# A minibinder on an anti-anti-sigma regulatory factor

The binder covers a largely helical surface of an anti-anti-sigma regulatory factor from Actinomadura, where nonpolar side chains lie among acidic and basic ones. It is a 66-residue minibinder that meets this surface with two helices. All the structures here are modeled, so every effect on binding is a prediction and none is a measurement.

Target sequence: MRTPFTTPSGISVKFSPRQTVLRLPAVFGLANYDDLRDCSRRLLDDGTPAMVLDLTGCEYCDPSTMEAILRLHIHVSEVDTPLSLRLPASGTVPRVCATTGVSRVVPVEETGADGPPTHLHGRFRR

Starting binder sequence: NSSRIERLLDIAKRKFQKMWEKMQKAIKEGEGEEDMEKAEEAFIKIMIKLFKPVIELLEKEKRERR

Modelled complex:
């Protein structure tokens, strides 16, 4: 019933029984910001069980990206919907999220592992 | 608490927008590897300064909700 779609500004929305994933385009700007706000509001009104903001395709985290993360966090908190982030493995985006402390406020999903039970082993292999 | 956080975000957006425009102009006009590294470092410091009050309030709200 819920068909995946891409917003006019390039935000990719995918549905699963457990969550809705919003993937941001590589370059995020003011047009994406309004699009994300409107789209996420509608998805939350429709009653998604959880939301994931996927930044793995983003090349940098500018102020619009940070503002979008924080405003979405405020909104999902108001409606008691869990929100988590997917971050690129390296580069500016995870650096900014770590140094500002946003990762202490919005949970960050554990990086995907190669094969089962490697998530604990992956942590120690840093 | 939510309206305070949103107000701080609005303030941070306006301040950063002006600084971002200046930083992008300086990068474009003063091109060099050292200038780019300094610009990135300044950007991260600005992001911390602008969003620290918002992050602190959100952390406080998280503790109070428990």
């Amino acid at each position: 019933m819920r068909t995946p779609f891409t917003t006019p500004s390039g935000i990719s929305v995918k549905f699963s029984p457990r969550q809705t994933v919003l993937r941001l385009p590589a370059v995020f700007g003011l047009a994406n910001y309004d699009d994300l706000r409107d789209c996420s509001r509608r998805l939350l009104d429709d009653g998604t069980p959880a939301m994931v903001l996927d930044l793995t395709g983003c090349e940098y985290c500018d102020p619009s990206t940070m503002e979008a993360i924080l405003r979405l966090h405020i909104h999902v908190s108001e409606v008691d919907t869990p929100l988590s982030l997917r971050l690129p493995a390296s580069g500016t985006v995870p650096r900014v999220c770590a140094t500002t402390g946003v990762s202490r406020v919005v949970p960050v999903e554990e990086t995907g592992a190669d094969g089962p039970p490697t998530h604990l082993h992956g942590r120690f292999r840093r | 608490n939510s309206s305070r956080i949103e107000r701080l975000l609005d303030i941070a957006k306006r301040k950063f927008q002006k600084m971002w425009e200046k930083m992008q102009k300086a990068i474009k006009e003063g091109e060099g590897e050292e200038d780019m590294e300094k610009a990135e470092e300044a950007f991260i410091k600005i992001m911390i300064k602008l969003f620290k009050p918002v992050i602190e309030l959100l952390e406080k709200e998280k503790r109070e909700r428990r």

At the start, the binder's first helix runs past target P63, E67 and R71, while its second lies against target M66, L70, V96 and V105. Each variant is made from the best design so far and compared with it.

## Across the two helices

True or false: F43W with E59K is predicted to favor binding over the starting design?

False; predicted binding is about the same, and neither is kept. Binder F43 rests on target C61, D62 and V96, whereas tryptophan lies against Y60 and D62 and hydrogen-bonds to the C61 backbone. Binder K59 still touches target R104 and V105, but like charges replace the salt bridge to R104. A gain and a loss may be canceling.

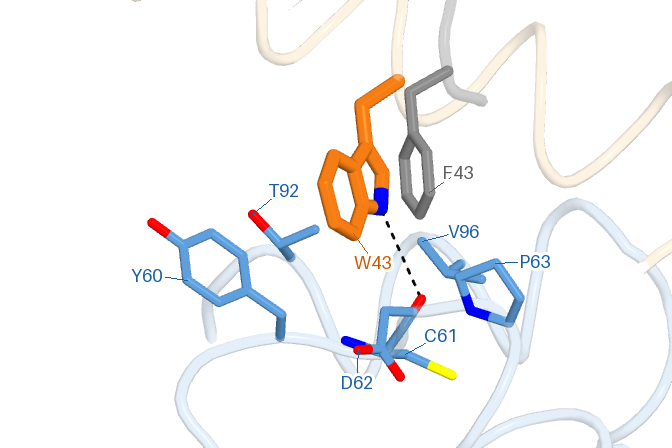
F43W near target Y60, C61, D62 and V96, with the old side chain gray, the new one orange and target residues blue. Only one of the repeated predictions is pictured each time, with dashes for its possible hydrogen bonds; the discussion ignores those that don't recur across predictions.

What's the predicted binding verdict on S2R with F16I?

Favorable: stronger binding, and both carry forward. Binder S2 hardly reaches target I74 and E78, but arginine is long enough to lie on I74 and form a salt bridge with E78. Binder I16 keeps phenylalanine's contact with target P63. Elsewhere, binder Q17, W20 and F51 pick up target L30, P63 and E67, respectively. The salt bridge is a plausible contributor, though neither substitution is tested alone.

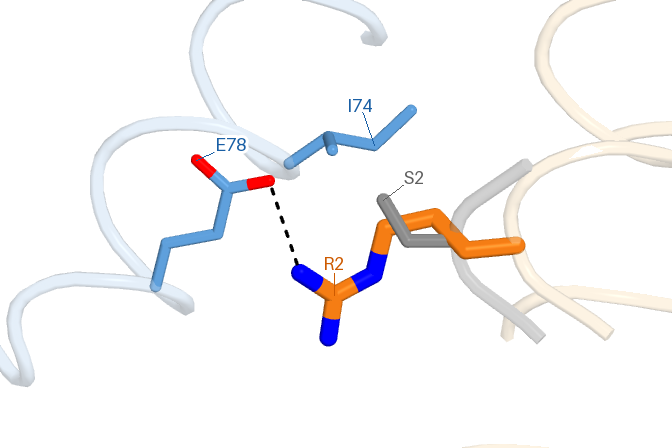
S2R beside target I74 and E78.

Is E6Q with W20K predicted to improve on the best design so far?

No, it is roughly equal, and both are dropped. Glutamine removes binder E6's negative charge near target E78 and hydrogen-bonds to R71. Binder K20, however, gives up the tryptophan's packing on target D62 and P63 and only grazes S64. Binder contacts with target I74, L30 and T92 also lapse. Relief from repulsion may offset the lost packing.

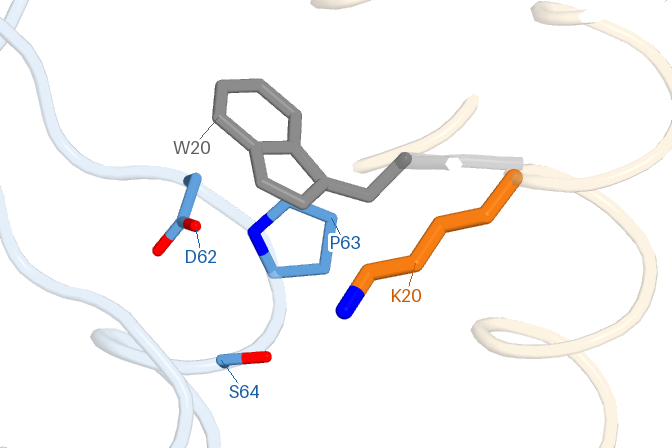
W20K near target D62, P63 and S64.

True or false: Q17K on its own is expected to favor binding?

False; predicted binding is essentially unaffected, so glutamine stays. Either side chain at binder position 17 rests on target L30, and in this setting the added positive charge finds no partner.

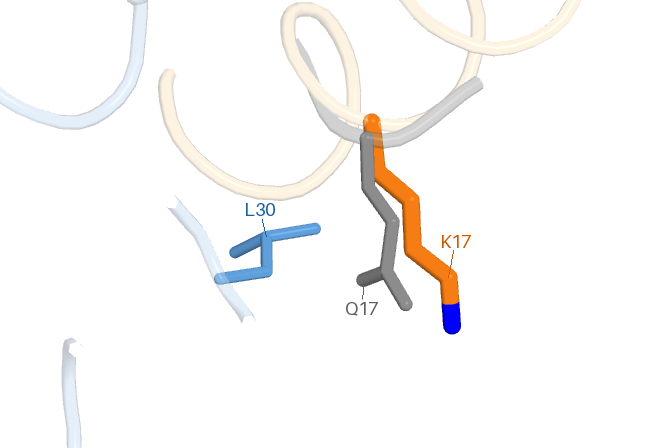
Q17K beside target L30.

What do the predictions make of E6D, E41D and I55V together?

They show no real change, and none is kept. All three shorten a binder side chain. D6 trades repulsion from target E78 for a salt bridge with R71, while D41 loses glutamate's bridge to target R95. V55 holds target T100, G101 and V102 but no longer reaches L70. Binder L58 and E59 also lose packing on target V105 and R104. The new charge pair may compensate for these losses.

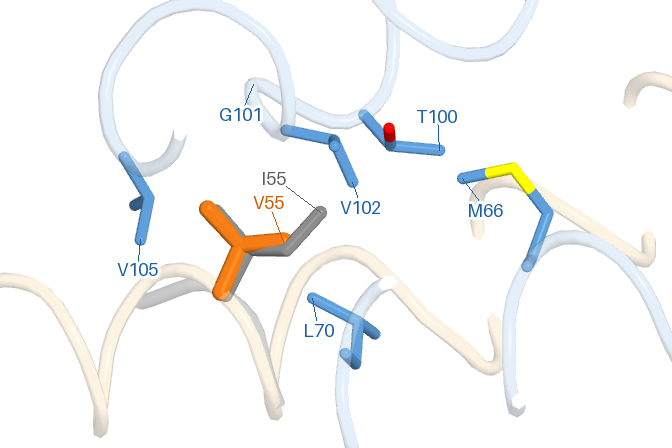
I55V among target L70, T100, G101 and V102.

Would K13L with I44L be an improvement in predicted binding?

Yes, an improvement, and both join the best design so far. Binder L13 lies against target E67 as lysine did, and binder L44 keeps target T92 while losing V96. These contacts do not explain the gain. Leucine favors helices more than isoleucine does and can cover the carbon stem of a glutamate, so either substitution could be helping.

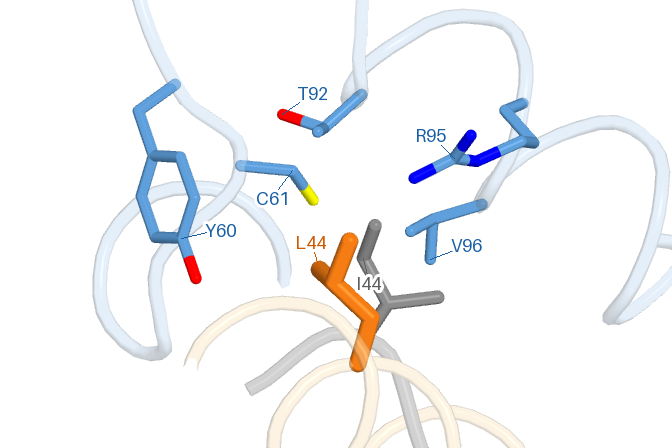
I44L near target T92, R95 and V96.

## Binder positions 19 and 54

True or false: M19A is predicted to favor binding?

True, and it carries forward. Neither methionine nor alanine at binder position 19 makes steady contact with the target, and the only shift noted is that binder M47 leaves target D62. The contacts offer no explanation; alanine may stabilize the helix or change how the binder packs against itself.

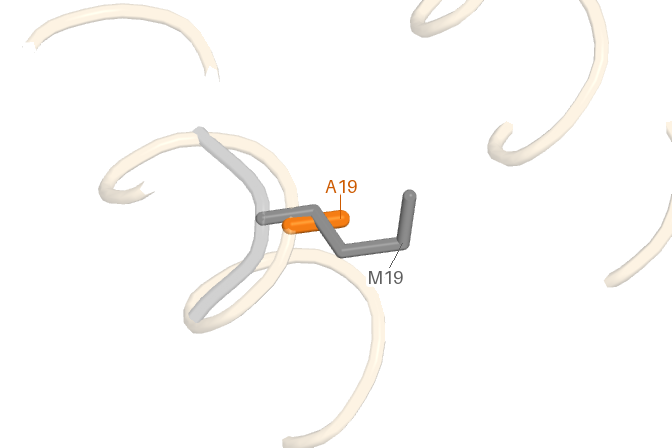
M19A, with no target residue close enough to draw.

What's the computed verdict on V54I?

Indifferent: no real change, so valine remains. Binder position 54 has no lasting target contact with either side chain. Both are nonpolar and branch next to the backbone, and the extra carbon apparently adds nothing to the interface.

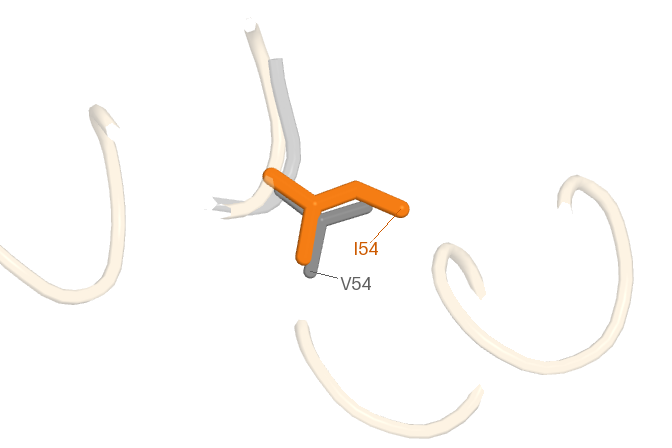
V54I, with no target residue near enough to show.

## The patch around target L70

Is the L9P variant predicted to be an improvement?

No, a large step backward, and it is discarded. Binder L9 nestles against target L70 and R71; proline loses both, and the binder shifts on the target. Binder D10 loses its salt bridge to target R71, and binder E6 and L13 leave target I74 and E67. New contacts, from binder I5 to target E67 and R71 and from binder E40 to target R95, do not make up for this. Proline lacks the backbone hydrogen that a helix needs, so it probably distorts the helix as well as removing packing.

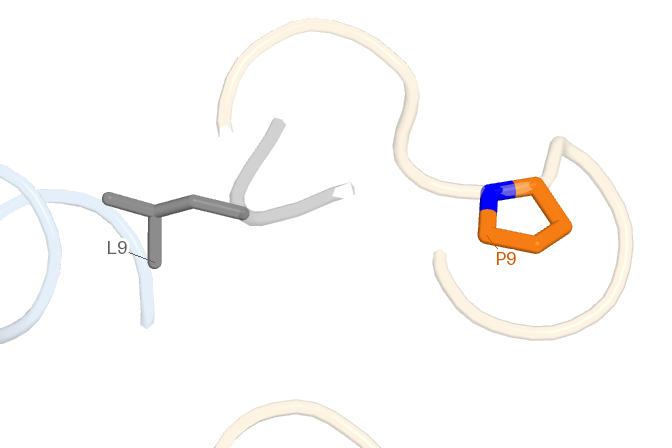
L9P, with the old binder laid onto the new pose and no target residue close enough to draw.

True or false: L9F with F51N would favor binding in the model?

False; the predicted result is far worse, and neither is retained. Beforehand, binder L9 covers target L70 and R71, and binder F51 covers target M66 and L70. The variant has no reliable placement on the target, so its contacts cannot be read. A bulky ring may crowd position 9, or polar asparagine may suit the nonpolar patch poorly; the pair cannot separate these ideas.

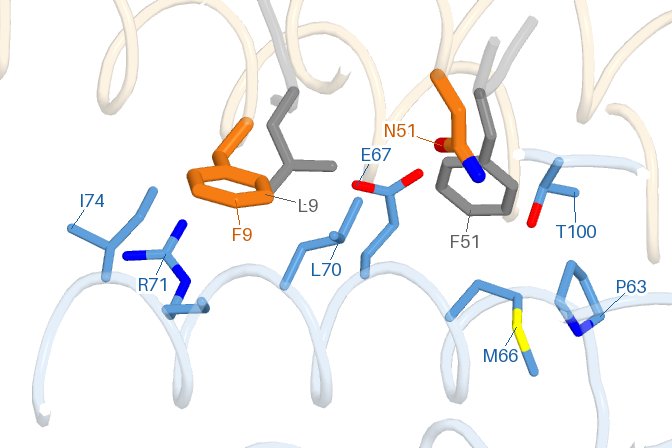
L9F and F51N with target M66, L70, R71 and neighboring residues.

## The region around target P63 and E67

How do L13Y, F43L and R65T fare together in predicted binding?

Very unfavorably: binding is expected to be much weaker, and all are dropped. Binder Y13 keeps target E67 and adds L30, but binder L43 loses phenylalanine's contact with target P63. Binder T65 loses arginine's faint touch on target S77. Meanwhile, binder D10 comes near the like-charged target E67, and binder I48 leaves target V96. Lost packing and new repulsion may outweigh the tyrosine's reach, but no single substitution can be blamed.

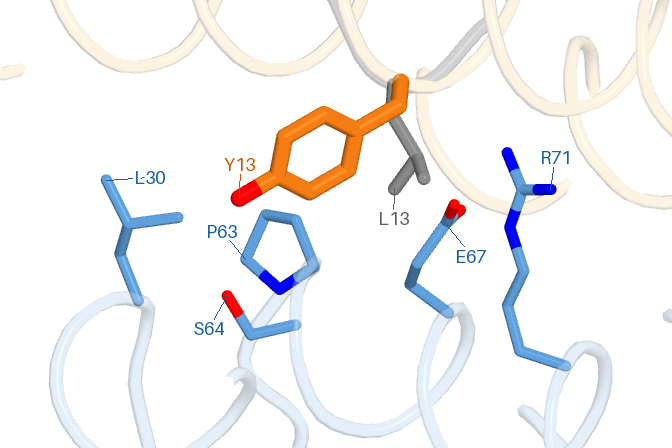
L13Y near target L30, P63 and E67.

Does Q17K with W20D improve on the best design so far, as modeled?

No, a step backward, and neither is kept. Binder K17 firms up a glancing contact with target L30. Binder W20 spreads over target Y60, D62 and P63, whereas aspartate touches L30 and puts a negative charge near D62. The binder's first helix gains other contacts, including target Y33, but binder E41 and L44 lose target R95 and T92. Since Q17K alone was neutral, and so was the variant containing W20K, an acid beside target D62 is a likelier cause than loss of the ring alone.

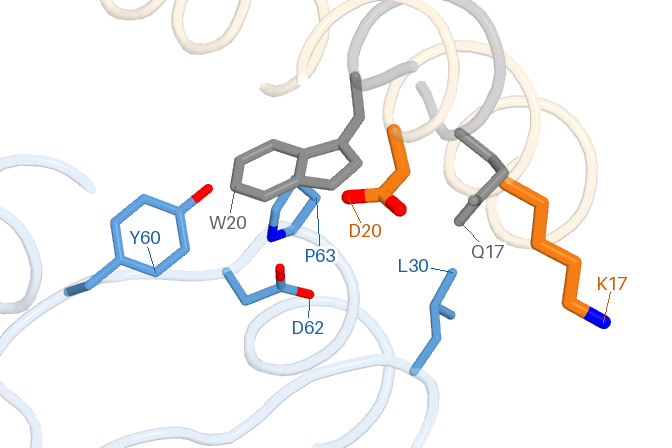
W20D and Q17K near target L30, Y60, D62 and P63.

True or false: Q17K, E33P and F51L together are predicted to favor binding?

True, and all three carry forward. Where glutamine only brushed target L30, binder K17 now lies on L30 and P63 and forms a salt bridge with E67. Binder L51 retains target M66 but gives up L70, and binder position 33 has no steady target contact before or after. The salt bridge, absent from the earlier Q17K variants, may depend on the accompanying substitutions, so the credit belongs to the set.

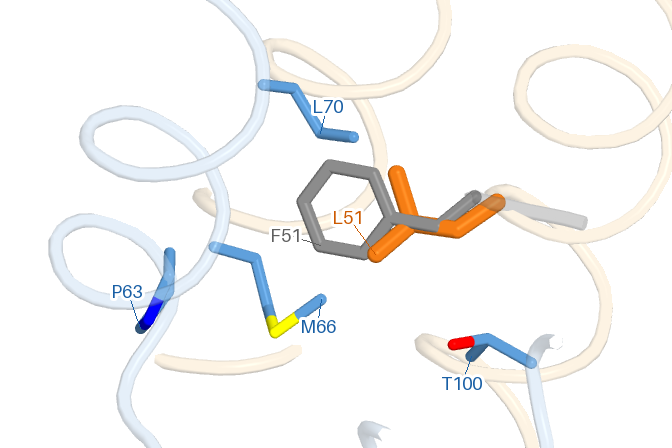
F51L among target P63, M66 and L70.

## Along the binder's helices

What's the predicted verdict on E6L?

No real change, and glutamate stays. Leucine at binder position 6 keeps the contact with target I74 and removes the like charge near E78. Together with the neutral variants containing E6Q and E6D, this suggests that the repulsion costs little.

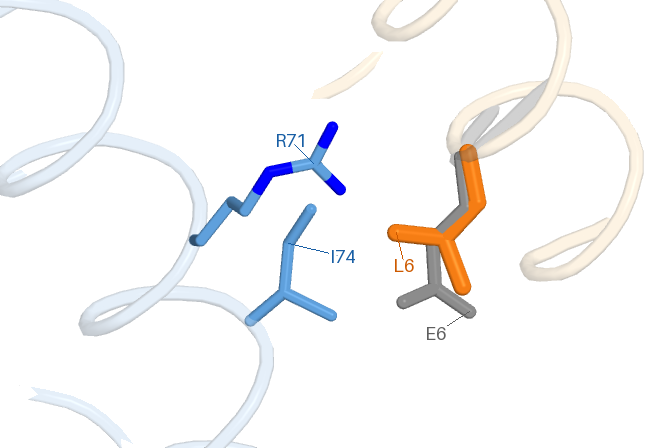
E6L beside target R71 and I74.

Is K62R expected to bind better than the best design so far?

No, about equally, so lysine is retained. Binder K62 rests on target V105 and hydrogen-bonds to its backbone. Arginine only skims target R104 and V105, and binder L58 loses V105 too. That these losses do not register suggests some slack at this end of the interface.

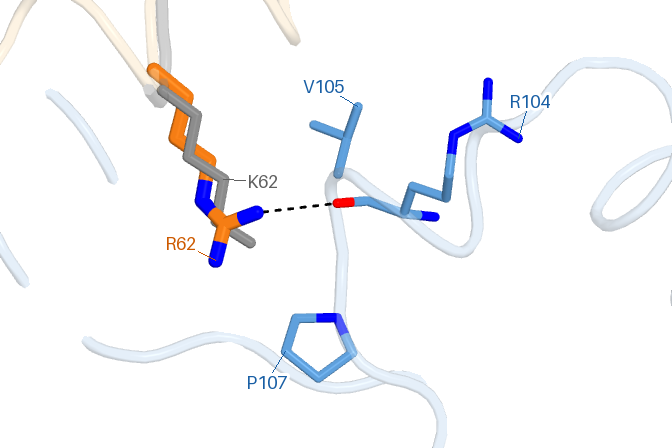
K62R near target R104, V105 and P107.

True or false: E40K would favor binding, by prediction?

False; predicted binding is about level, and the substitution is not kept. Binder E40 scarcely touches target Y60, while lysine lies against it. In this design the glutamate has no salt bridge to lose, which may be why reversing its charge is tolerated.

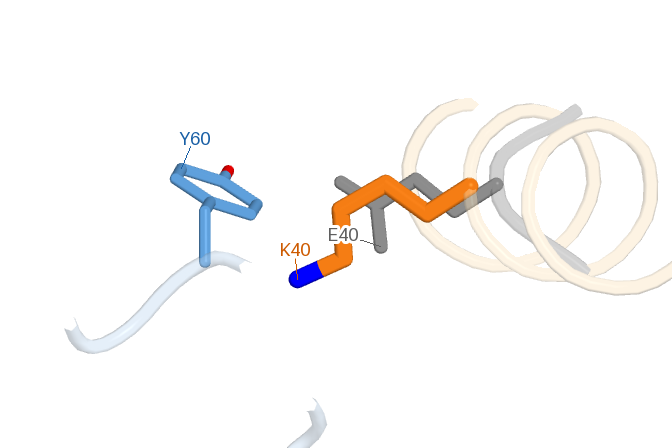
E40K beside target Y60.

Where does M23I leave predicted binding?

Essentially where it was, so methionine remains. Binder M23 makes only a marginal contact with target Y60, and the shorter isoleucine has no steady target contact. There seems to be little here to lose.

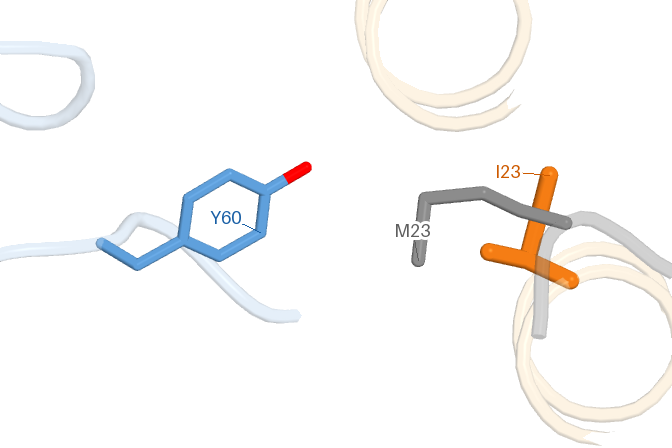
M23I near target Y60.

Is L13I predicted to be an improvement on the best design so far?

No, roughly equal, and leucine is kept. Both side chains at binder position 13 lie against target E67. They share the same size and nonpolar character, and the difference in branching appears unimportant here.

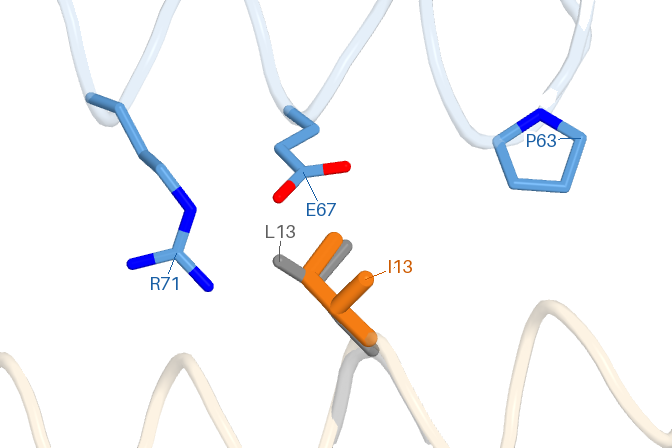
L13I near target P63, E67 and R71.

## The whole interface

The best design overall carries S2R, K13L, F16I, Q17K, M19A, E33P, I44L and F51L. It is predicted to bind far better than the starting design, and its interface is modeled with confidence.

Final binder sequence: NRSRIERLLDIALRKIKKAWEKMQKAIKEGEGPEDMEKAEEAFLKIMIKLLKPVIELLEKEKRERR

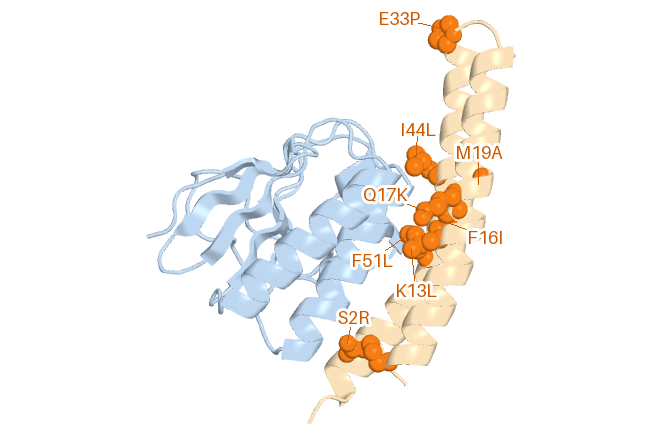
The final complex, with the target pale blue, the binder pale orange and the side chains that differ from the start as orange spheres.

The predictions favor a nonpolar center on the binder. L9 covers target L70 and R71; I16, W20 and F43 gather around target P63; and M47, I48, L51 and I55 span target M66, L70, V96 and T99 to V102. Binder L44 and L58 extend this packing to target T92 and V105. Leucine and isoleucine serve equally at binder position 13, against target E67.

Around that center, the favored design pairs opposite charges: binder R2, K17 and R65 with target E78, E67 and D80, and binder D10, E41 and E59 with target R71, R95 and R104. None of these pairs is shown to be essential on its own. Binder positions 6, 23, 40, 54 and 62 tolerate the substitutions tried, and alanine is preferred to methionine at 19, away from the target.

The clearest thing to avoid is proline at binder position 9. With less certainty, because the substitutions came in groups, the predictions also disfavor an acid at binder position 20 beside target D62, L9F combined with F51N, and L13Y combined with F43L and R65T.